# Interface substitutions in a minibinder against a CoA-binding protein

The target was a CoA-binding protein from Cyanobacteriota.

Target sequence: MESSSNRYFPPTDGELRRILQQAQTIALVGHSPKPERPSYQIAQFLRQVGYRVIPVHPAMQSIAGERCYPSLGAVPGQIDIVNVFRQSQYLPAIAAEAVALSMPVVWAQLGVFHPAAMRIAQPTNLTLIMDTCIKIEYQRLGVEKESPHG

Starting binder sequence: SKKELLDENRSVVRNVMLKNLPVFMEVIAEKGDDVEAQLKYFKEKHPKEFKDFQEALEEYNEIRKKLGLKVITEEILLAGIISMVVMEYLR

Folding the sequences together gives this model.
């Protein structure tokens, strides 16, 4: 079934702006501890503009001075965006985990795309964004957080 | 509240995962990442634990309805639980 359905309909600019404007807490799956890696640099950008960024990594206890959690299920509290810096082959499992935890948005970064994740998102309320840099879209769409948390 | 319902729903999933952890680990070891094969194996080889899983799914879906969300299938919930088990216990 999934072999014949590879169509991806990305969210509109309006939908992306709303998601970025309303979100407060981002779980970053695949957060590297190395400052030169894109996942670290994007995470620091997101923190600088006002998001709470929670690292998710199976082997790390802390990253960038933040407590790191081994899975999405272990993260305490509400997660507005699951930002994914893992190889595409892991995206369907991450999408299923987000659905199981009633997390509303999975945002996969540049080069992260998997058709099976669409099959998981389509019959659920999960908003799936793929192959898209959250920093580029934040800047392009003119989002203004200014550290609003509440 | 919506926050309380979300917390409850996450607890339902984590509780059934932890209660039946050895079975989920066995399902992974026997059937890898094939959710249909995992589900069939789970039901056939561990019917008591599969009943726990089905009851958790029913409770989970009732909470999703209260949140205004679509109900989900056994396949999707199992895939989510398996992902948590892999990330937390089988890295």
């Amino acid at each position: 079934m999934e072999s014949s359905s590879n169509r991806y309909f990305p969210p509109t600019d309006g939908e992306l702006r709303r998601i970025l404007q309303q979100a407060q807490t981002i779980a970053l799956v695949g957060h590297s501890p190395k400052p030169e890696r894109p996942s670290y640099q994007i995470a620091q950008f997101l923190r600088q503009v006002g998001y709470r960024v929670i690292p998710v990594h199976p082997a790390m206890q802390s990253i960038a001075g933040e407590r790191c959690y081994p899975s999405l299920g272990a993260v305490p509290g509400q997660i507005d965006i699951v930002n994914v810096f893992r190889q595409s082959q892991y995206l369907p499992a991450i999408a299923a985990e987000a659905v199981a935890l009633s997390m509303p948005v999975v945002w996969a970064q540049l080069g992260v795309f998997h058709p099976a994740a669409m099959r998981i998102a389509q019959p659920t309320n999960l908003t799936l964004i793929m192959d898209t840099c959250i920093k580029i879209e934040y800047q392009r769409l003119g989002v203004e957080k200014e550290s609003p948390h509440g | 509240s919506k926050k309380e319902l979300l917390d409850e729903n996450r607890s339902v999933v984590r509780n059934v995962m932890l209660k039946n952890l050895p079975v989920f680990m066995e399902v992974i070891a026997e059937k890898g990442d094939d959710v249909e094969a995992q589900l069939k194996y789970f039901k056939e080889k561990h019917p008591k634990e599969f009943k726990d899983f089905q009851e958790a799914l029913e409770e989970y879906n009732e909470i999703r309805k209260k949140l205004g969300l679509k109900v989900i299938t056994e396949e999707i919930l199992l895939a989510g639980i398996i992902s948590m088990v892999v990330m937390e216990y089988l890295r």

All structures and binding effects described here were predicted computationally, not measured in the laboratory.

## Helix 1 and the loop after helix 3

The first mutant introduced K70R into the starting binder, the initial reference. Loop residue K70 lay against target T124 and N125, its backbone hydrogen-bonded to N125. Predicted affinity diminished. Arginine kept the N125 contacts and bonded to the backbone of target Q122, but this apparently did not offset the lost packing against T124.

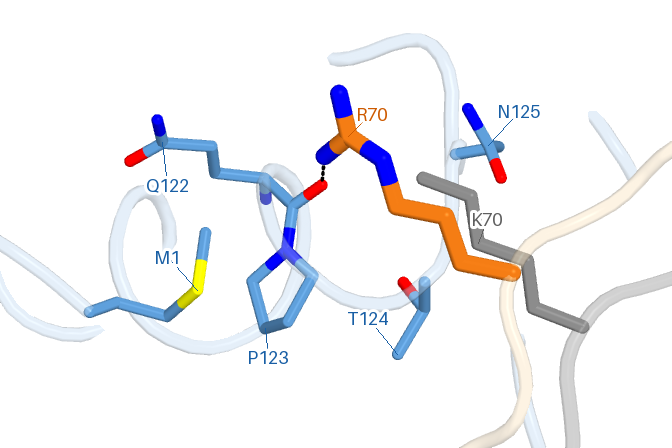
Binder substitution K70R near target Q122, T124 and N125, with the old side chain in gray, the new one in orange and target residues in blue. Dashes in these pictures mark polar contacts in a single prediction; the discussion ignores those that don't recur across predictions.

R10W replaced a helix 1 arginine that rested against target L101. Modelled binding deteriorated sharply. The mutant could not be placed reliably on the target, so no contacts explained the result, although a rigid indole may have been hard to accommodate.

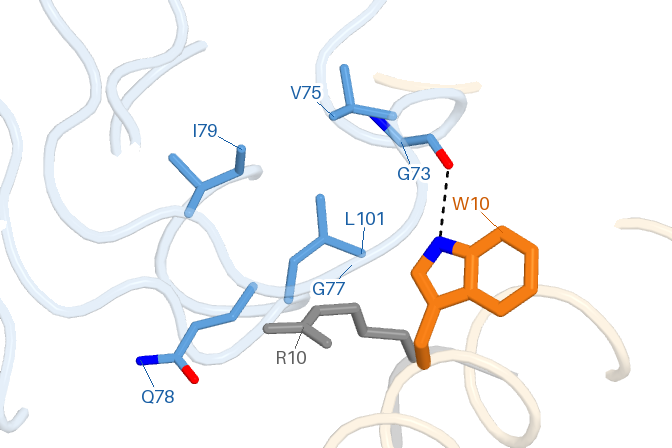
Binder substitution R10W near target G73, V75 and L101.

L69I altered a loop leucine in contact with target N125. The calculations indicated a probable large loss in affinity. Isoleucine still met N125, leaving the loss unexplained by contacts; branching closer to the backbone may have strained the loop.

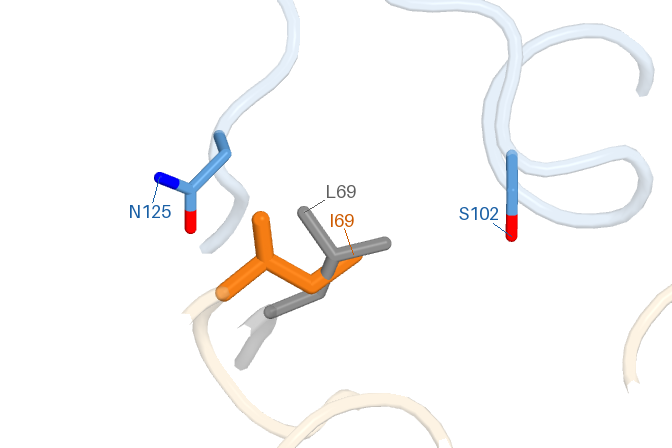
Binder substitution L69I near target S102 and N125.

## Helices 1 and 4 and the adjoining loops

In helix 4, S83H replaced a serine that touched target A93 and E97 and hydrogen-bonded to the latter. With histidine present, the binder's hold was predicted to tighten greatly, and this mutant became the reference. H83 kept the E97 bond and nestled against target A93 and I94, suggesting that its ring covered more nonpolar surface while still satisfying the carboxylate.

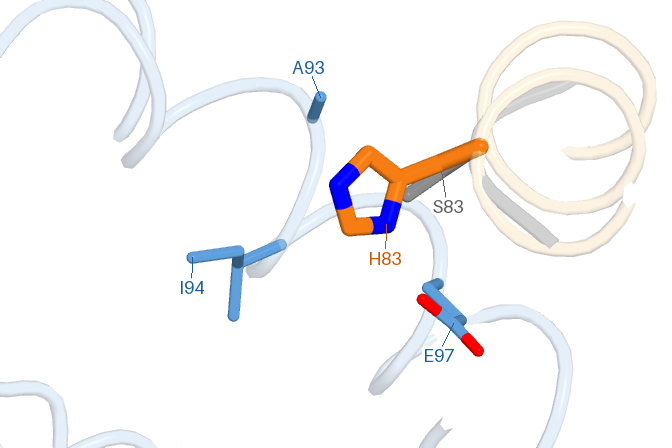
Binder substitution S83H near target A93, I94 and E97.

R14E reversed the charge of a helix 1 residue that leaned on target G73 and bonded to its backbone. Computed affinity fell below that of the reference. Glutamate only grazed target G73 and L101, while binder I76 and M84 lost contact with target V99 and G73, respectively. A likely cause was that a carboxylate cannot donate a hydrogen bond to a backbone carbonyl.

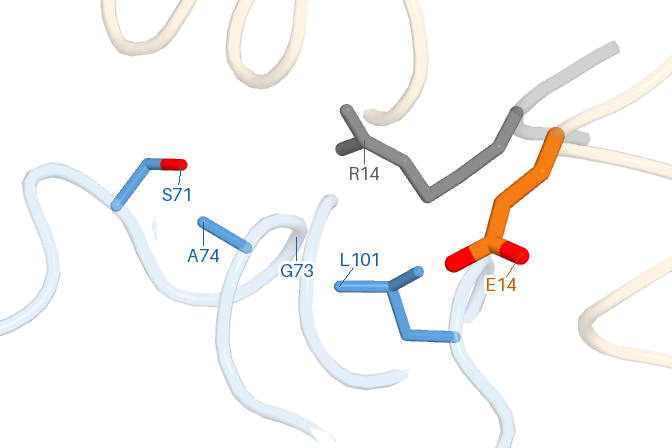
Binder substitution R14E near target G73 and L101.

R91A shortened the binder's C-terminal residue, which lay against target P58. Predicted binding improved, and the substitution joined S83H in the reference. Alanine preserved the P58 contact, so a methyl group seemed sufficient beside the proline, perhaps without the cost of confining a long, charged side chain.

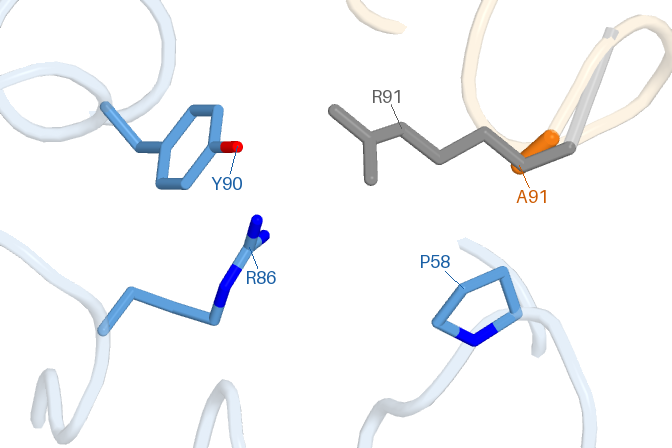
Binder substitution R91A near target P58, R86 and Y90.

L69R put a charge in place of the loop leucine adjoining target N125. The predictions pointed to a loss in affinity. Arginine exchanged that contact for a bond to the backbone of target S102, and binder R64 lost its own bond to S102. The two arginines may have competed for the same site.

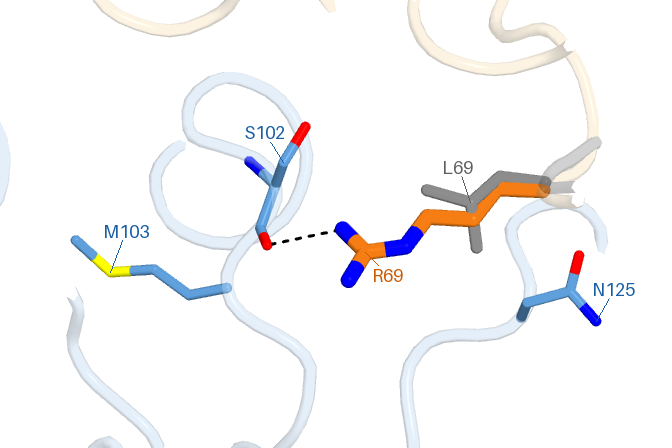
Binder substitution L69R near target S102 and N125.

I76F enlarged a helix 4 residue seated against target V99. With phenylalanine in place, the hold on the target was expected to loosen greatly. No dependable model of the complex emerged, so crowding by the aromatic ring remained only a conjecture.

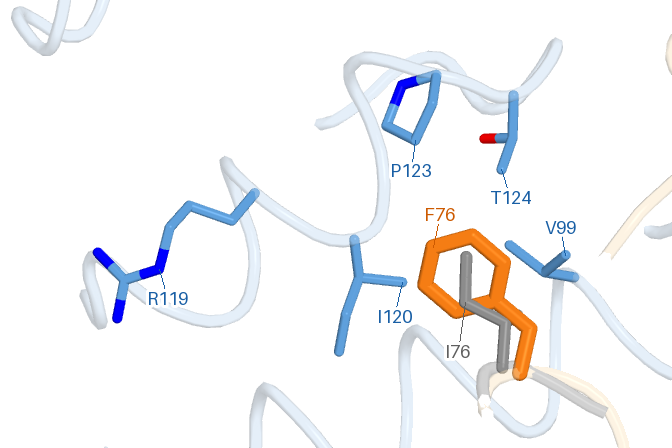
Binder substitution I76F near target V99, I120 and P123.

E88D shortened a helix 4 glutamate that contacted target P70 and S71 and hydrogen-bonded to S71. Modelled affinity declined. Aspartate retained the bond but neither packing contact, and bonds elsewhere rearranged. The extra methylene of glutamate probably allowed it to bond and pack at once.

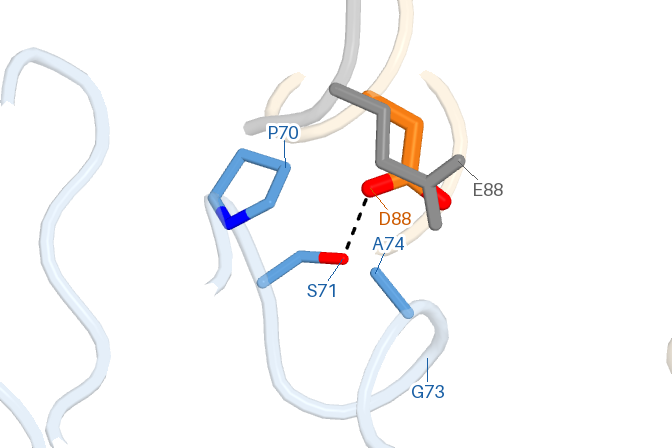
Binder substitution E88D near target P70 and S71.

M87W replaced the neighboring methionine, which spanned target P58 and S71. Computed binding deteriorated markedly. Tryptophan met target P58 and R86 but left S71, and binder A91 lost contact with P58. The bulky ring may have shifted the binder, since distant contacts also changed.

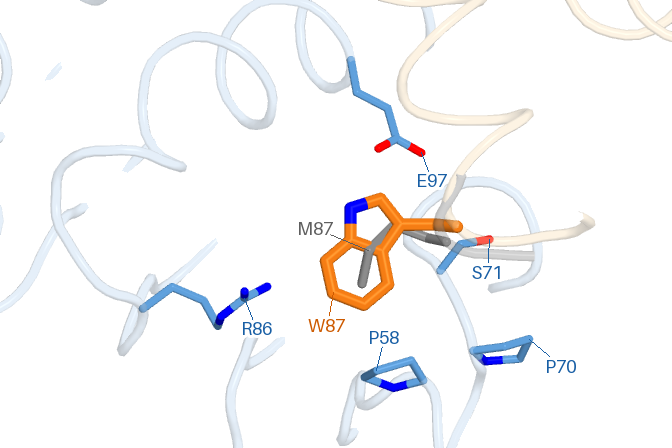
Binder substitution M87W near target P58, S71 and R86.

R14M placed an uncharged chain where the helix 1 arginine bonded to the backbone of target G73. The predicted result was a loss in affinity. Methionine still touched G73 but formed no hydrogen bond. Together with R14E, this suggested that the position needed a long hydrogen-bond donor.

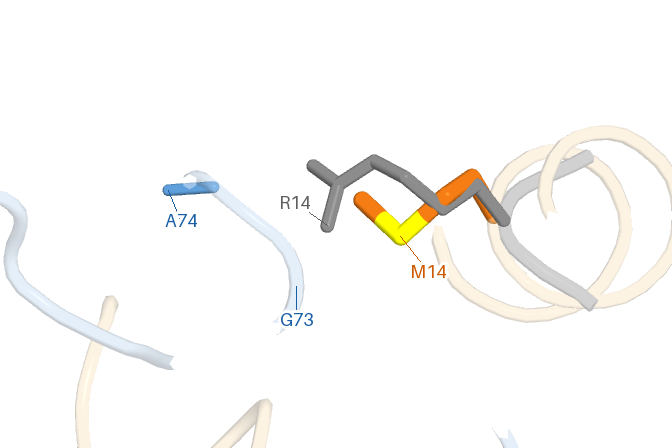
Binder substitution R14M near target G73 and A74.

## The surface around target residues 97 to 102

V13Q changed a helix 1 valine in marginal contact with target A100. With glutamine present, the modelled hold loosened. Q13 merely brushed target A100 and L101, and several nearby bonds rearranged, with binder N9 losing its bond to target S102. A polar amide probably gained little beside these nonpolar side chains.

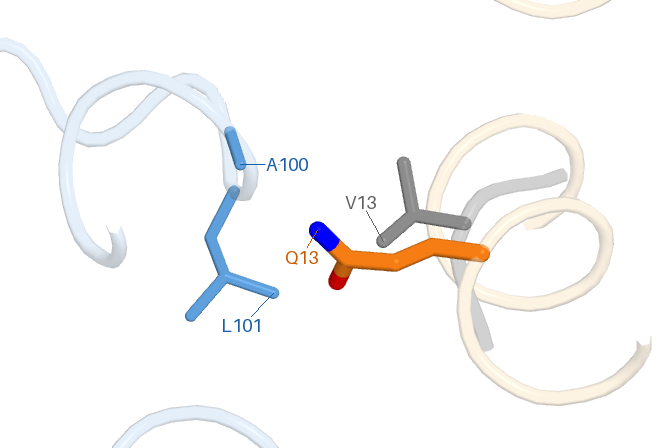
Binder substitution V13Q near target A100 and L101.

L69S put a small polar residue where the loop leucine met target N125. Predicted affinity was lower than in the reference. Serine scarcely reached N125, and binder R64 again lost its bond to target S102, among other changes. All three replacements at this position were consistent with a preference for the particular shape of leucine.

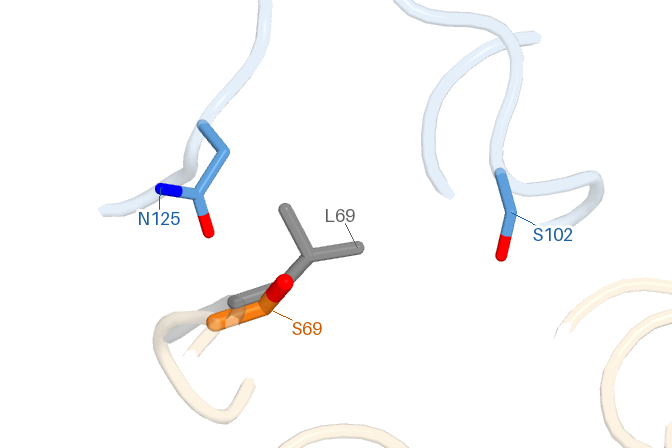
Binder substitution L69S near target S102 and N125.

M84H replaced a helix 4 methionine lodged among target G73, E97 and L101. Modelled binding deteriorated substantially. Histidine lost the L101 contact and bonded to target S71, from which binder E88 disengaged. The ring seemed both a poorer hydrophobic fit and a competitor for the partner of E88.

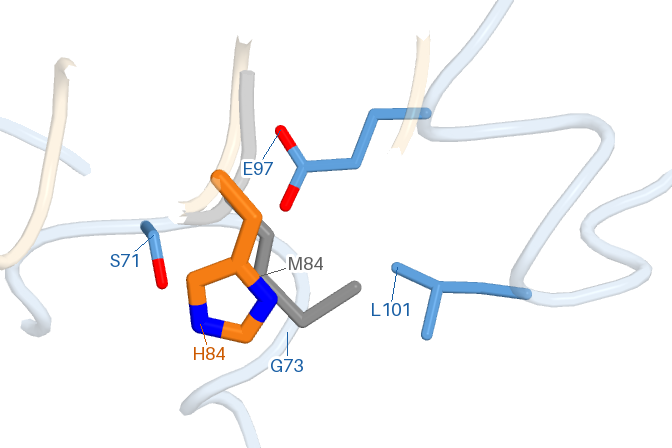
Binder substitution M84H near target S71, G73, E97 and L101.

In helix 3, Y60V replaced a tyrosine that rested on target A100 and hydrogen-bonded to target S102 and the backbones of V99 and A100. The calculations indicated a probable gain in affinity, and the substitution was carried forward. Valine hardly reached A100, but binder L6 now met S102, and binder N9 bonded to the A100 backbone and touched target L101. Although some other contacts were lost, removing the ring may have let helix 1 settle closer.

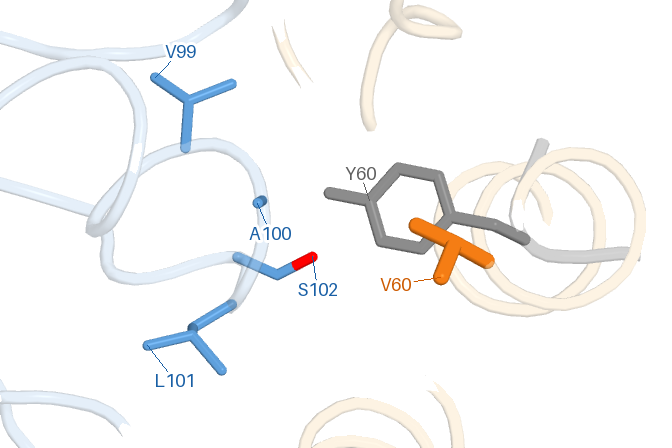
Binder substitution Y60V near target V99, A100, L101 and S102.

## The interface as a whole

The best design of the series combined Y60V, S83H and R91A and was predicted to bind far better than the starting binder, through a confidently modelled interface.

Final binder sequence: SKKELLDENRSVVRNVMLKNLPVFMEVIAEKGDDVEAQLKYFKEKHPKEFKDFQEALEEVNEIRKKLGLKVITEEILLAGIIHMVVMEYLA

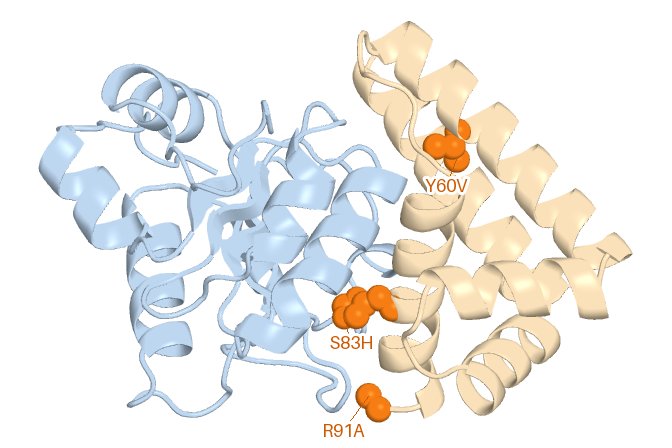
The final complex, with the target in pale blue, the binder in pale orange and the side chains introduced by Y60V, S83H and R91A as orange spheres.

The predictions favored a binder that covered the target helix from A93 to L101 and hydrogen-bonded to the loops around it. On binder helix 4, this meant histidine at 83 beside target I94 and E97, aliphatic I76 against target V99, flexible methionines at 84 and 87, and a glutamate at 88 long enough to cover target P70 and S71. On helix 1, it meant arginines at 10 and 14 to bond with the backbone around target G73, and a small nonpolar residue at 13. Leucine at 69 and lysine at 70 best suited target N125.

Smaller side chains were favored at binder positions 60 and 91, in the former case even at the cost of direct hydrogen bonds. The predictions disfavored large aromatics at 10, 76 and 87, the polar replacements tried at 13 and 84, loss of the donor at 14, and even the conservative exchanges at 69, 70 and 88.